Recognition of a death-on-curing family toxin by an antibody Fv

Target, a type II toxin-antitoxin system death-on-curing family toxin from Actinomycetes (possibly a single domain): MIRVLSVGHVQLIYAEQVRAGRLRDFGLLDGAVAAPYQNVFGHELYPTLAQKAGKLLEGIQRVQAYTDGNKRLAWLSTMTLLEMNGQTIMEVSASEVDGFVRGLVGVPDAEVKAALWLNDRLTSFS

Starting Fv, heavy chain (HC) and light chain (LC), each numbered sequentially: VH: QVQLVESGGGVVQPGRSLRLSCAASGFLSPFDKEHWVRQTPDRGLEWVAIILQLVDVEFYADSVKGRFTISRDNYKNTLYLQMNSLRAEDTAVYFCARNPVDEPFSNDFAYWGQGTLVTVSS VL: DIQMTQSPSTLSASVGDRVTITCRASQSVYNRLAWYQQKPGKAPKLLIYKASHLDTGVPSRFSGSGSGTEFTLTISGLQPDDFVTYYCLQSLRRLTFGQGTKVEIK

Predicted complex (target, then binder):
Amino acid sequence: MIRVLSVGHVQLIYAEQVRAGRLRDFGLLDGAVAAPYQNVFGHELYPTLAQKAGKLLEGIQRVQAYTDGNKRLAWLSTMTLLEMNGQTIMEVSASEVDGFVRGLVGVPDAEVKAALWLNDRLTSFS
Amino acid sequence: QVQLVESGGGVVQPGRSLRLSCAASGFLSPFDKEHWVRQTPDRGLEWVAIILQLVDVEFYADSVKGRFTISRDNYKNTLYLQMNSLRAEDTAVYFCARNPVDEPFSNDFAYWGQGTLVTVSS
Amino acid sequence: DIQMTQSPSTLSASVGDRVTITCRASQSVYNRLAWYQQKPGKAPKLLIYKASHLDTGVPSRFSGSGSGTEFTLTISGLQPDDFVTYYCLQSLRRLTFGQGTKVEIK
């Protein structure tokens, strides 16, 4: 079973590692954090860890629930989700990360693009 | 600034239990990763367990999974290792260890305690 | 598990010498490789992480290089306190150490 990153965890990440502004809309954040676990008629929309991570990354960035620091929050939350599930990604430069996350803004199927990018880079503790 | 002090080691018979403690002083981040690492003359250094403090998630080496439990008390700033069903091969010096400051996703061990000896013998 | 093999197991040298220790991984660990020094009766001390980054306070005579499966720790100008044991650690997953290299005075 894939371990769930809660909205409470995401708020802690912001308070401790981002702290660039304030929460503007809890409902937007809660929705973005819950979306990866959406189930429709018994079928998970995002069944794999990489797909859940991609949806999380895209969702937090898209909804802009905080006044500032949403890109950094989206990244850190995604890395935390991977790590709590025993995975991480291979080393990438800060500029590659920045370019990737910026490249998701406003593109069609951003969550799919993110899932593929992450899946290609996953490593595991097992 | 970070100082780690292990305690609780000793001599125990196979099948018995022992709890190790690691008292920490200095700055603590929710992103800190806390580990137990053990060492023997014949097998060298072996990672044992990690707790991801932020999300309260634990991982174990296969050799101890199901027998050992890592935990922490945030009020006492103390890390624990509960060791059940001890075996002779668990005989080792046990260290607690922590990631570098400002490296929250690092699995490297920048801070170590002095170690505590566990001897499992009849 | 990713196996880490250090060589040599023992190395004899004199004060002032330049020595090289190698560490080989059974599969790529990218740059997730650290080097530790351990004095008798003491805990290991982090020297180098991410293959080549010196930890704070580590003398510049220590350097690391490599990526993927082959890594090197170099000590330029051995000092008396350097005649101790060195370990590599892959820190990518299921954290595994090399067997160690003891540096002895000739």
């Amino acid at each position: 079973m894939i371990r769930v990153l809660s909205v409470g965890h995401v708020q802690l990440i912001y308070a401790e590692q981002v702290r660039a502004g304030r929460l503007r809309d809890f409902g937007l954040l809660d929705g973005a954090v819950a979306a990866p676990y959406q189930n429709v008629f018994g079928h998970e929309l995002y069944p794999t860890l990489a797909q859940k991570a991609g949806k999380l990354l895209e969702g937090i960035q898209r909804v802009q629930a905080y006044t500032d620091g949403n890109k950094r929050l989206a990244w850190l939350s995604t890395m935390t989700l991977l790590e709590m599930n025993g995975q991480t990604i291979m080393e990438v430069s800060a500029s590659e990360v920045d370019g990737f996350v910026r490249g998701l803004v406003g593109v069609p199927d951003a969550e799919v693009k993110a899932a593929l990018w992450l899946n290609d880079r996953l490593t595991s503790f097992s | 600034q970070v100082q780690l002090v292990e305690s609780g080691g000793g001599v125990v018979q196979p099948g018995r239990s022992l709890r190790l403690s690691c008292a920490a002083s200095g700055f603590l981040s929710p992103f800190d990763k806390e580990h137990w690492v053990r060492q023997t003359p014949d097998r060298g250094l072996e990672w044992v367990a990690i707790i991801l403090q932020l999300v309260d998630v634990e991982f174990y080496a296969d050799s101890v999974k199901g027998r050992f439990t890592i935990s922490r008390d945030n009020y006492k700033n103390t890390l624990y290792l509960q060791m059940n069903s001890l075996r002779a091969e668990d005989t080792a010096v046990y260290f607690c260890a922590r990631n570098p400051v400002d490296e929250p996703f690092s699995n490297d061990f920048a801070y170590w305690g002095q170690g505590t000896l566990v001897t499992v013998s009849s | 598990d990713i196996q880490m093999t250090q060589s040599p197991s023992t190395l004899s040298a004199s004060v002032g010498d330049r020595v090289t220790i190698t560490c080989r991984a059974s599969q790529s660990v990218y740059n997730r490789l650290a080097w530790y020094q351990q004095k008798p009766g003491k805990a290991p001390k982090l020297l180098i992480y991410k293959a080549s980054h010196l930890d704070t306070g580590v003398p510049s005579r220590f350097s690391g290089s490599g990526s993927g499966t082959e890594f090197t720790l170099t000590i330029s100008g051995l000092q008396p306190d350097d005649f101790v044991t060195y370990y590599c650690l892959q820190s990518l997953r299921r954290l595994t150490f090399g067997q160690g290299t003891k540096v002895e005075i000739k």

The site comprised a helical face of the target, spanning H9 to Q17 and L76 to N85, together with R3, the segment T88 to E91 and the tail T123 to S126. The HC covered the helices, mostly with nonpolar side chains, while the LC met the other segment and the tail. Salt bridges joined HC K33 to target E83 and LC R32 to target E91.

All structures and binding changes described here were computed, not observed. Each variant was built on and compared with the reference, the best design so far, beginning with the starting Fv.

1. After HC F31Y, V57D and F105Y and LC R93F, the Fv was predicted to bind far more loosely. No reliable pose emerged. In the reference, HC F31 lay on target I13 and Q17, HC V57 on R3 and M84, HC F105 on L76 and M79, and LC R93 on S124 and F125. Hydroxyls and a carboxylate may have been costly to bury against these partly nonpolar surfaces.

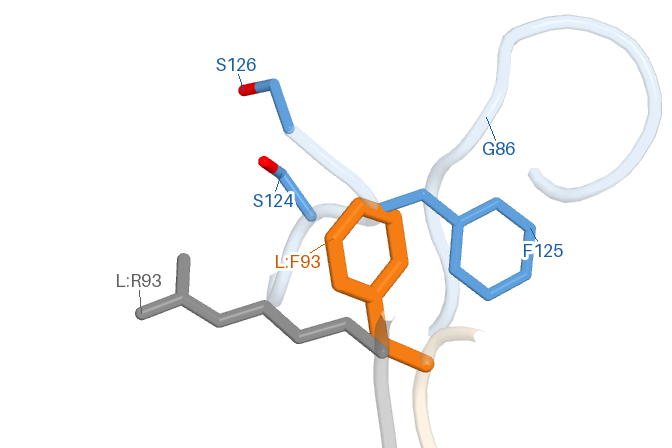
LC R93F, laid onto the reference pose near target S124, F125 and S126, with the old side chain gray, the new one orange and target residues blue. Throughout, dashed lines are the polar contacts of just the one model drawn; the discussion ignores those that don't recur across predictions.

2. For the variant with HC P30K, V57W and F105Y, computed affinity fell sharply. Its placement on the target was uncertain. A long cation replaced the proline that had touched target E16, an indole replaced the small valine beside R3 and M84, and the ring facing L76 and M79 acquired a hydroxyl. Any of these could have been responsible.

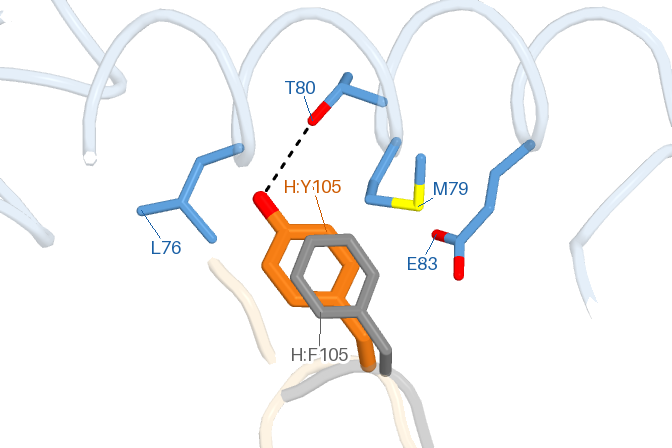
HC F105Y beside target L76, M79, T80 and E83.

3. Predicted binding strength with HC V55S and F59N and LC R93S was far below that of the reference. Again the complex could not be modelled reliably. HC V55 had covered target H9 and M84, and HC F59 had covered M84 to G86, so smaller polar residues plausibly left the methionine poorly enclosed. LC S93 also offered less reach toward the tail.

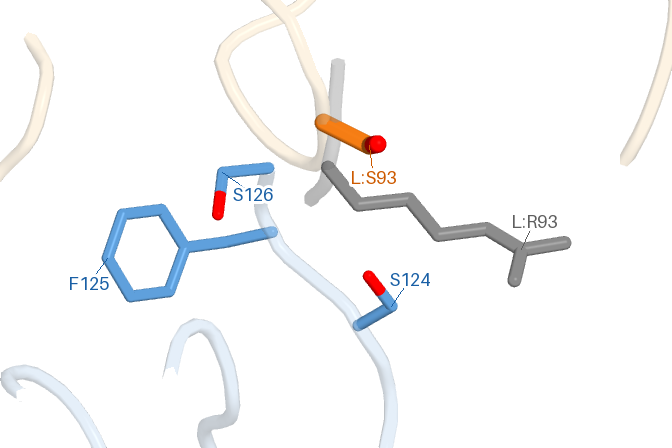
LC R93S beside target S124, F125 and S126.

4. With HC K33S and F105S and LC Y30R in place, predicted binding dropped steeply. No dependable structure was obtained. The mutations removed the cation paired with target E83, the phenyl ring on L76 and M79, and the aromatic ring on M90. Charge pairing and hydrophobic cover were thus given up together, and their costs could not be separated.

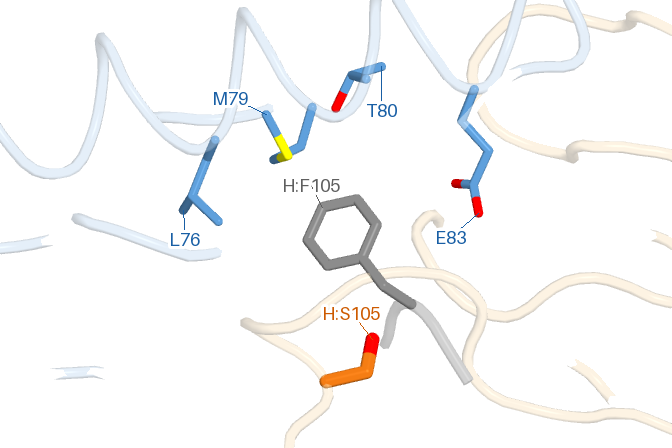
HC F105S, laid onto the reference pose near target L76, M79, T80 and E83.

5. Following HC S29Y, L52Y and L54F and LC L92F, modelled binding was reduced. Several contacts nevertheless grew: HC Y29 hydrogen-bonded to target Q17, HC F54 added H9 and T80 to the leucine's L12 and I13, and LC F92 reached M90 as well as T123. LC K50 also paired with E91. However, HC Y52 only grazed E83, against which leucine had packed, and HC P30, HC V55 and LC R93 lost E16, H9 and F125, respectively. The added bulk may have displaced neighbouring residues.

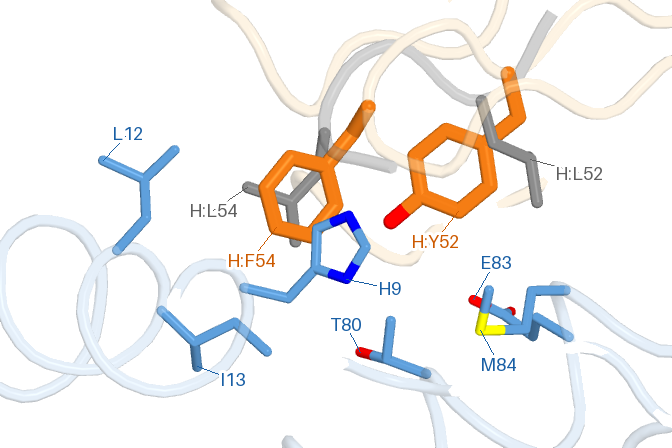
HC L54F and L52Y among target H9, L12, I13, T80, E83 and M84.

6. The combination of HC P30D and V57R with LC R94Y was scored as strongly affinity-reducing in the prediction. It yielded no trustworthy pose. Judging from the reference, HC D30 would have faced target E16 and HC R57 would have faced R3, both pairings of like charges. LC R94, which had rested on F125 and the terminal S126, was also lost.

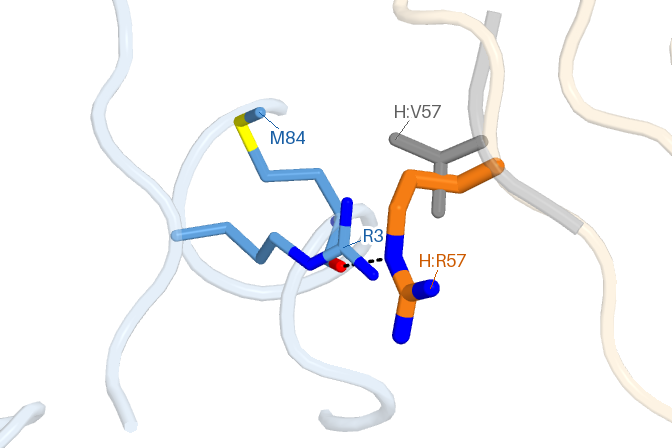
HC V57R beside target R3 and M84.

7. After HC P30S and N107R and LC L92P, the Fv was predicted to bind far more tightly. Where proline had merely packed on target E16, HC S30 formed hydrogen bonds, including through its backbone; serine has the amide hydrogen that proline lacks. HC R107 lay against F125, which asparagine had only brushed, and LC R94 gained a hydrogen bond to the S126 backbone. LC P92 held T123 more lightly than leucine had, while LC Y30 left M90 and LC R93 loosened from F125. The new contacts apparently outweighed these losses, although no mutation was tested alone. All three were carried forward in the new reference.

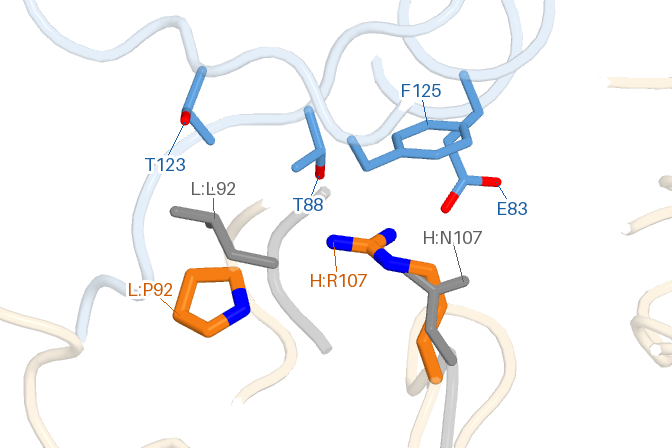
LC L92P and HC N107R near target E83, T88, T123 and F125.

8. For the variant with HC S30H, V55L and F105L and LC R93F, predicted affinity fell far below that of the new reference. HC H30 retained hydrogen bonding to target E16, HC L55 added T80 to the valine's contacts, and LC F93 settled on T123. HC L105 kept L76 and M79 but lacked the phenyl ring's contact with E83, and HC L54 slipped off I13. Looser packing on the helices may have contributed, but these modest changes did not fully explain so large a loss.

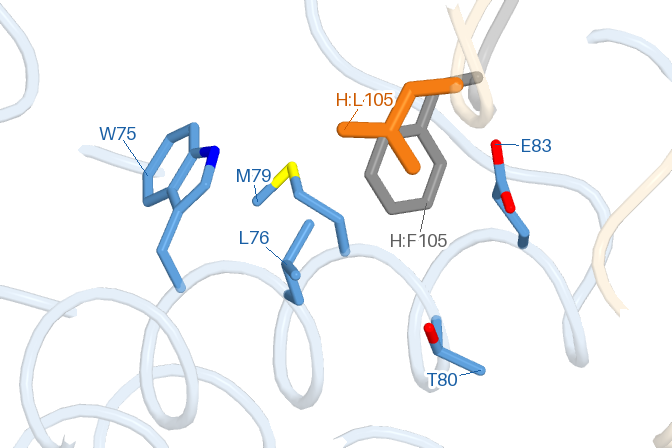
HC F105L beside target W75, L76, M79, T80 and E83.

9. Binding with HC S30A, F105Y and R107M and LC Y30D was computed to be much weaker. HC A30 lost the hydrogen bonds to target E16, and HC Y105 left L76 and only skimmed M79 and E83. HC M107 still covered F125, while LC D30 touched M90 instead of the acidic E91. A new salt bridge from LC K50 to E91 apparently could not offset the weakened hold on the helices.

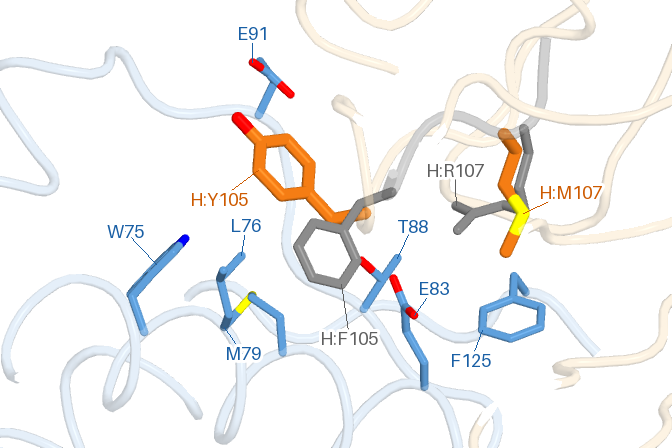
HC F105Y and R107M near target L76, M79, E83 and F125.

10. With HC L54D and LC N31S and R93K in place, predicted binding fell markedly. The bound arrangement could not be established. In the reference, LC N31 had no persistent contact and LC R93 only brushed the tail, whereas HC L54 sat on target L12 and I13. A carboxylate against those aliphatic side chains was therefore the likeliest liability.

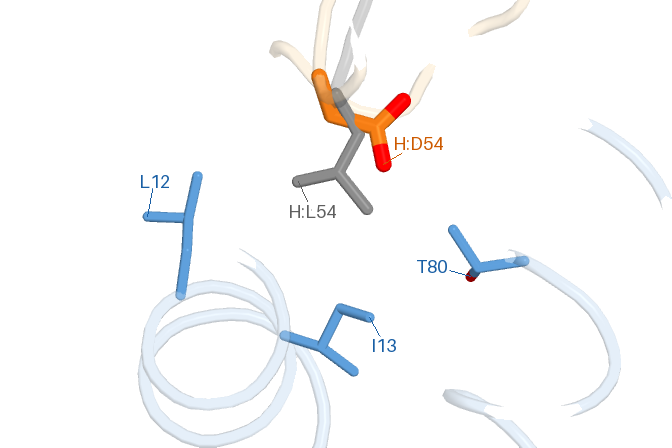
HC L54D beside target L12, I13 and T80.

11. Following HC S29P, F31Q and R107G and LC K50R, modelled binding was greatly reduced. HC P29 lost the serine's hydrogen bond to target Q17. HC Q31 bonded to the E16 backbone but gave up the ring's packing on I13 and Q17, and HC G107 no longer reached F125. LC position 50 made no lasting contact before or after. The Fv shifted and HC F105 left M79 and E83, suggesting that the lost contacts had helped to set its orientation.

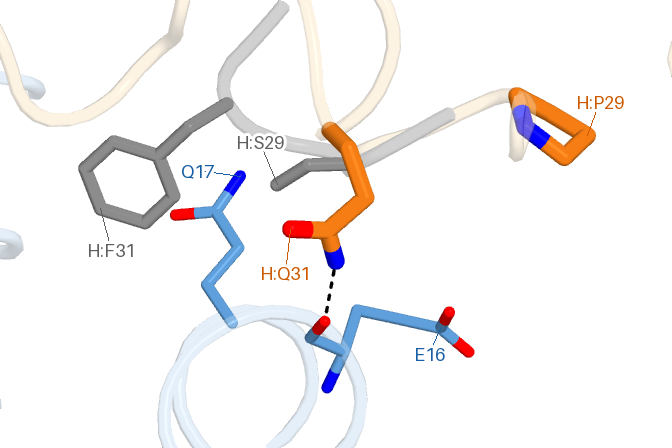
HC F31Q and S29P near target E16 and Q17, with the reference Fv laid onto the variant's pose.

12. The set of HC S29Y, S30G and F105H with LC K50H was predicted to be strongly affinity-reducing. HC Y29 and G30 lost the hydrogen bonds to target Q17 and E16. The more polar HC H105 abandoned L76, M79 and E83 and only grazed V92 and A94, while LC H50, like the lysine, stayed clear of the target. Other LC residues gained contacts at I89 and M90, which seemed a poor substitute for those on the helices.

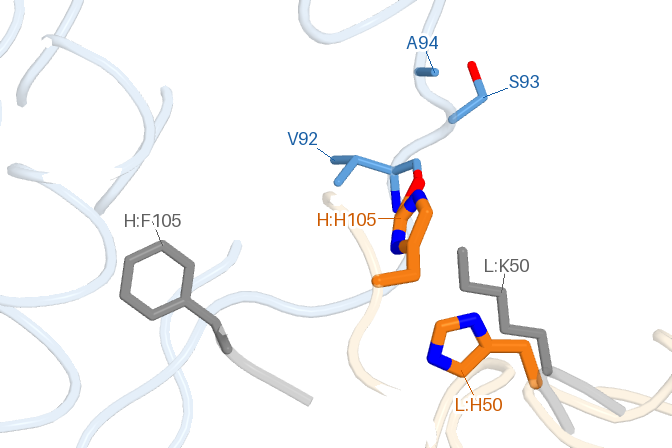
HC F105H and LC K50H with target V92, S93 and A94, the reference Fv laid onto the variant's pose.

13. After HC V55T and LC N31S and L95N, the Fv was expected to bind far more loosely. HC T55 kept the valine's contacts with target H9 and M84, LC S31 gained a backbone hydrogen bond to E91, and LC position 95 remained out of contact. These local changes did not account for the result. HC F105, though unmutated, lost M79 and E83, so an indirect effect on the loops, perhaps from the polar LC N95, was possible.

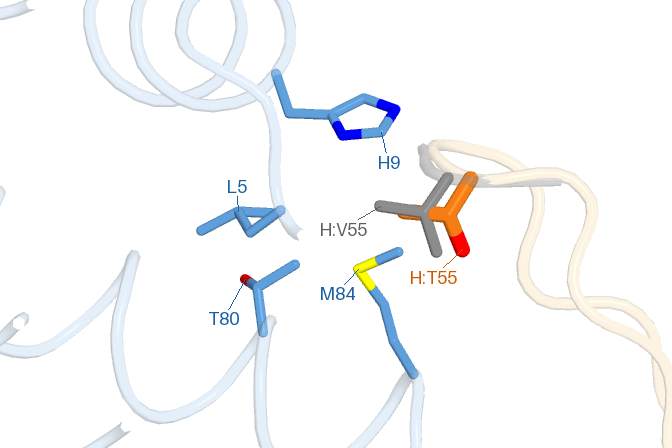
HC V55T beside target L5, H9, T80 and M84.

14. For the variant with HC F31R and LC N31R, R93H and R94L, computed affinity fell steeply. No convincing pose was found. A charged side chain replaced the ring on target I13 and Q17, and leucine could not reproduce the hydrogen bond from the LC R94 side chain to the S126 backbone. LC N31 and R93 had made little contact, although their replacements could also have interfered.

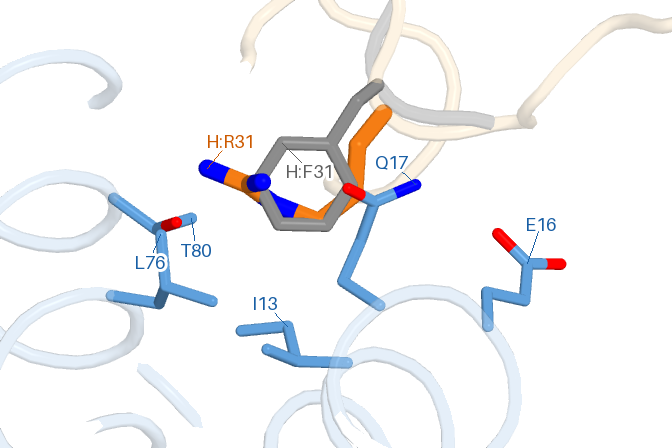
HC F31R near target I13, E16, Q17, L76 and T80.

15. Predicted binding strength with HC L54Y and LC Y30M, R32I and R94L was much lower than for the reference. HC Y54 left target L12 and I13 to lie on T80 and hydrogen-bond to E83, while HC F105 lost M79 and E83. The hydroxyl may have drawn the ring away from the nonpolar patch. LC M30 exchanged E91 for M90, LC position 32 stayed out of contact, and LC L94 packed on F125 and S126 without the arginine's hydrogen bond.

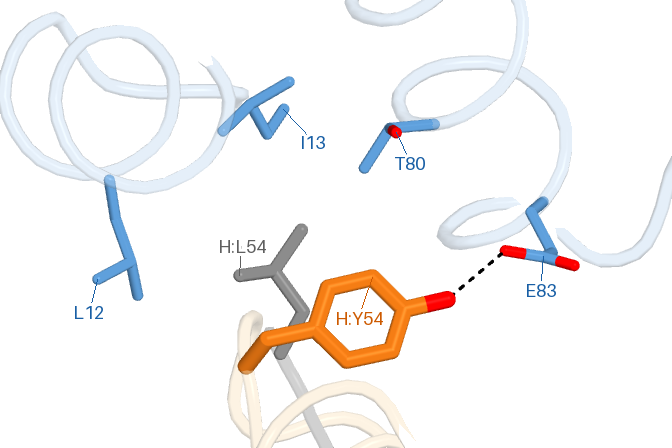
HC L54Y near target L12, I13, T80 and E83.

16. With HC L54F and V55T and LC P92I and R93K in place, predicted binding rose. HC F54 kept target L12 and I13 and extended to H9 and T80, while HC T55 released H9 but held M84. LC I92 packed on M90 and made a backbone hydrogen bond to T123, where proline had barely engaged. LC K93 touched the tail as lightly as arginine had, and LC Y30 and N31 gained M90 and E91, respectively. The fuller packing probably helped, but HC L54F, HC V55T and LC R93K had each appeared in weaker variants, so context mattered. All four mutations passed into the new reference.

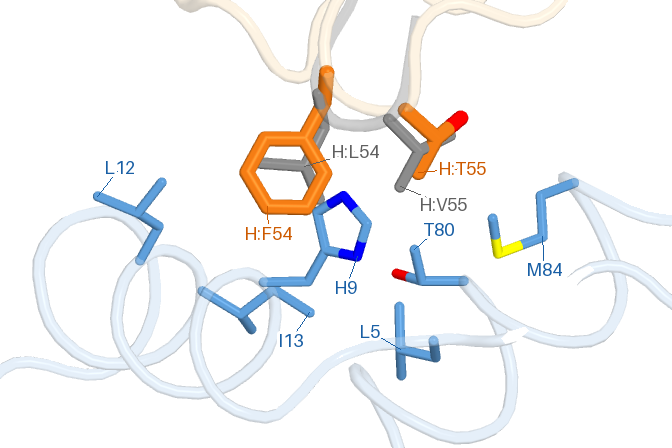
HC L54F and V55T among target H9, L12, I13, T80 and M84.

17. Following HC L52I and LC Y30F, R32A and R94E, modelled binding was reduced. HC I52 preserved the contact with target E83. LC F30 kept M90 but lost E91, and LC A32 gave up the arginine's light contact with I89 and E91. LC E94 only brushed the tail, having no side-chain donor for the S126 backbone, and may have been repelled by the terminal carboxylate. The reference was retained.

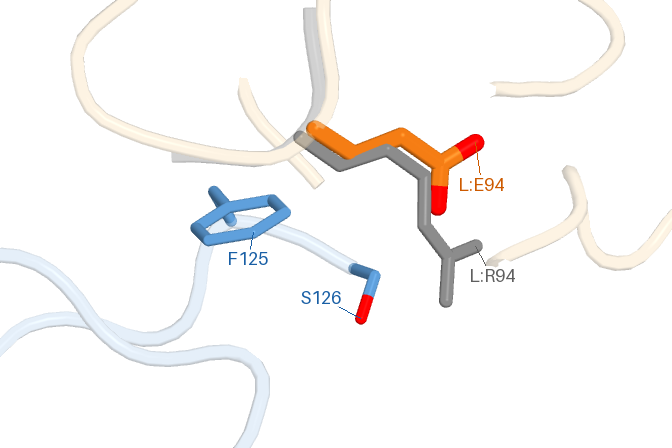
LC R94E beside target F125 and S126.

The best design overall was variant 16, predicted to bind far more tightly than the starting Fv, with a confidently modelled interface. It carried HC P30S, L54F, V55T and N107R and LC L92I and R93K.

Final sequence: VH: QVQLVESGGGVVQPGRSLRLSCAASGFLSSFDKEHWVRQTPDRGLEWVAIILQFTDVEFYADSVKGRFTISRDNYKNTLYLQMNSLRAEDTAVYFCARNPVDEPFSRDFAYWGQGTLVTVSS VL: DIQMTQSPSTLSASVGDRVTITCRASQSVYNRLAWYQQKPGKAPKLLIYKASHLDTGVPSRFSGSGSGTEFTLTISGLQPDDFVTYYCLQSIKRLTFGQGTKVEIK

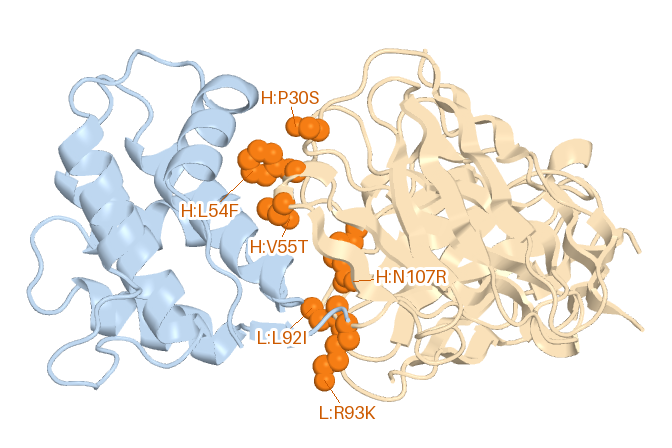
The final complex, with the target pale blue, the Fv pale orange and side chains that differ from the start shown as orange spheres.

Because mutations always came in groups, the preferences of this target were inferred rather than isolated. On the helices, the predictions favored phenylalanine at HC 31 over target I13 and Q17, at HC 54 over H9, L12, I13 and T80, and at HC 105 over L76, M79, T80 and E83. Target M84 was enclosed by compact, uncharged residues at HC 55 and 57 and by HC F59, while E83 was met by HC K33 and L52. Serine was favored at HC 30, although its hydrogen bonds to E16 were not among the final design's main contacts.

Beyond the helices, the predictions favored LC Y30 and I92 around target M90, the latter with its backbone bonded to T123, along with HC R107 against F125 and LC R94 as a donor to the S126 backbone. They disfavored variants that replaced HC F31 or F105, even with tyrosine, put a charge or hydroxyl at HC 54, put charge or bulk at HC 57, or removed LC R94. New contacts elsewhere did not compensate when the hold on the helices was loosened.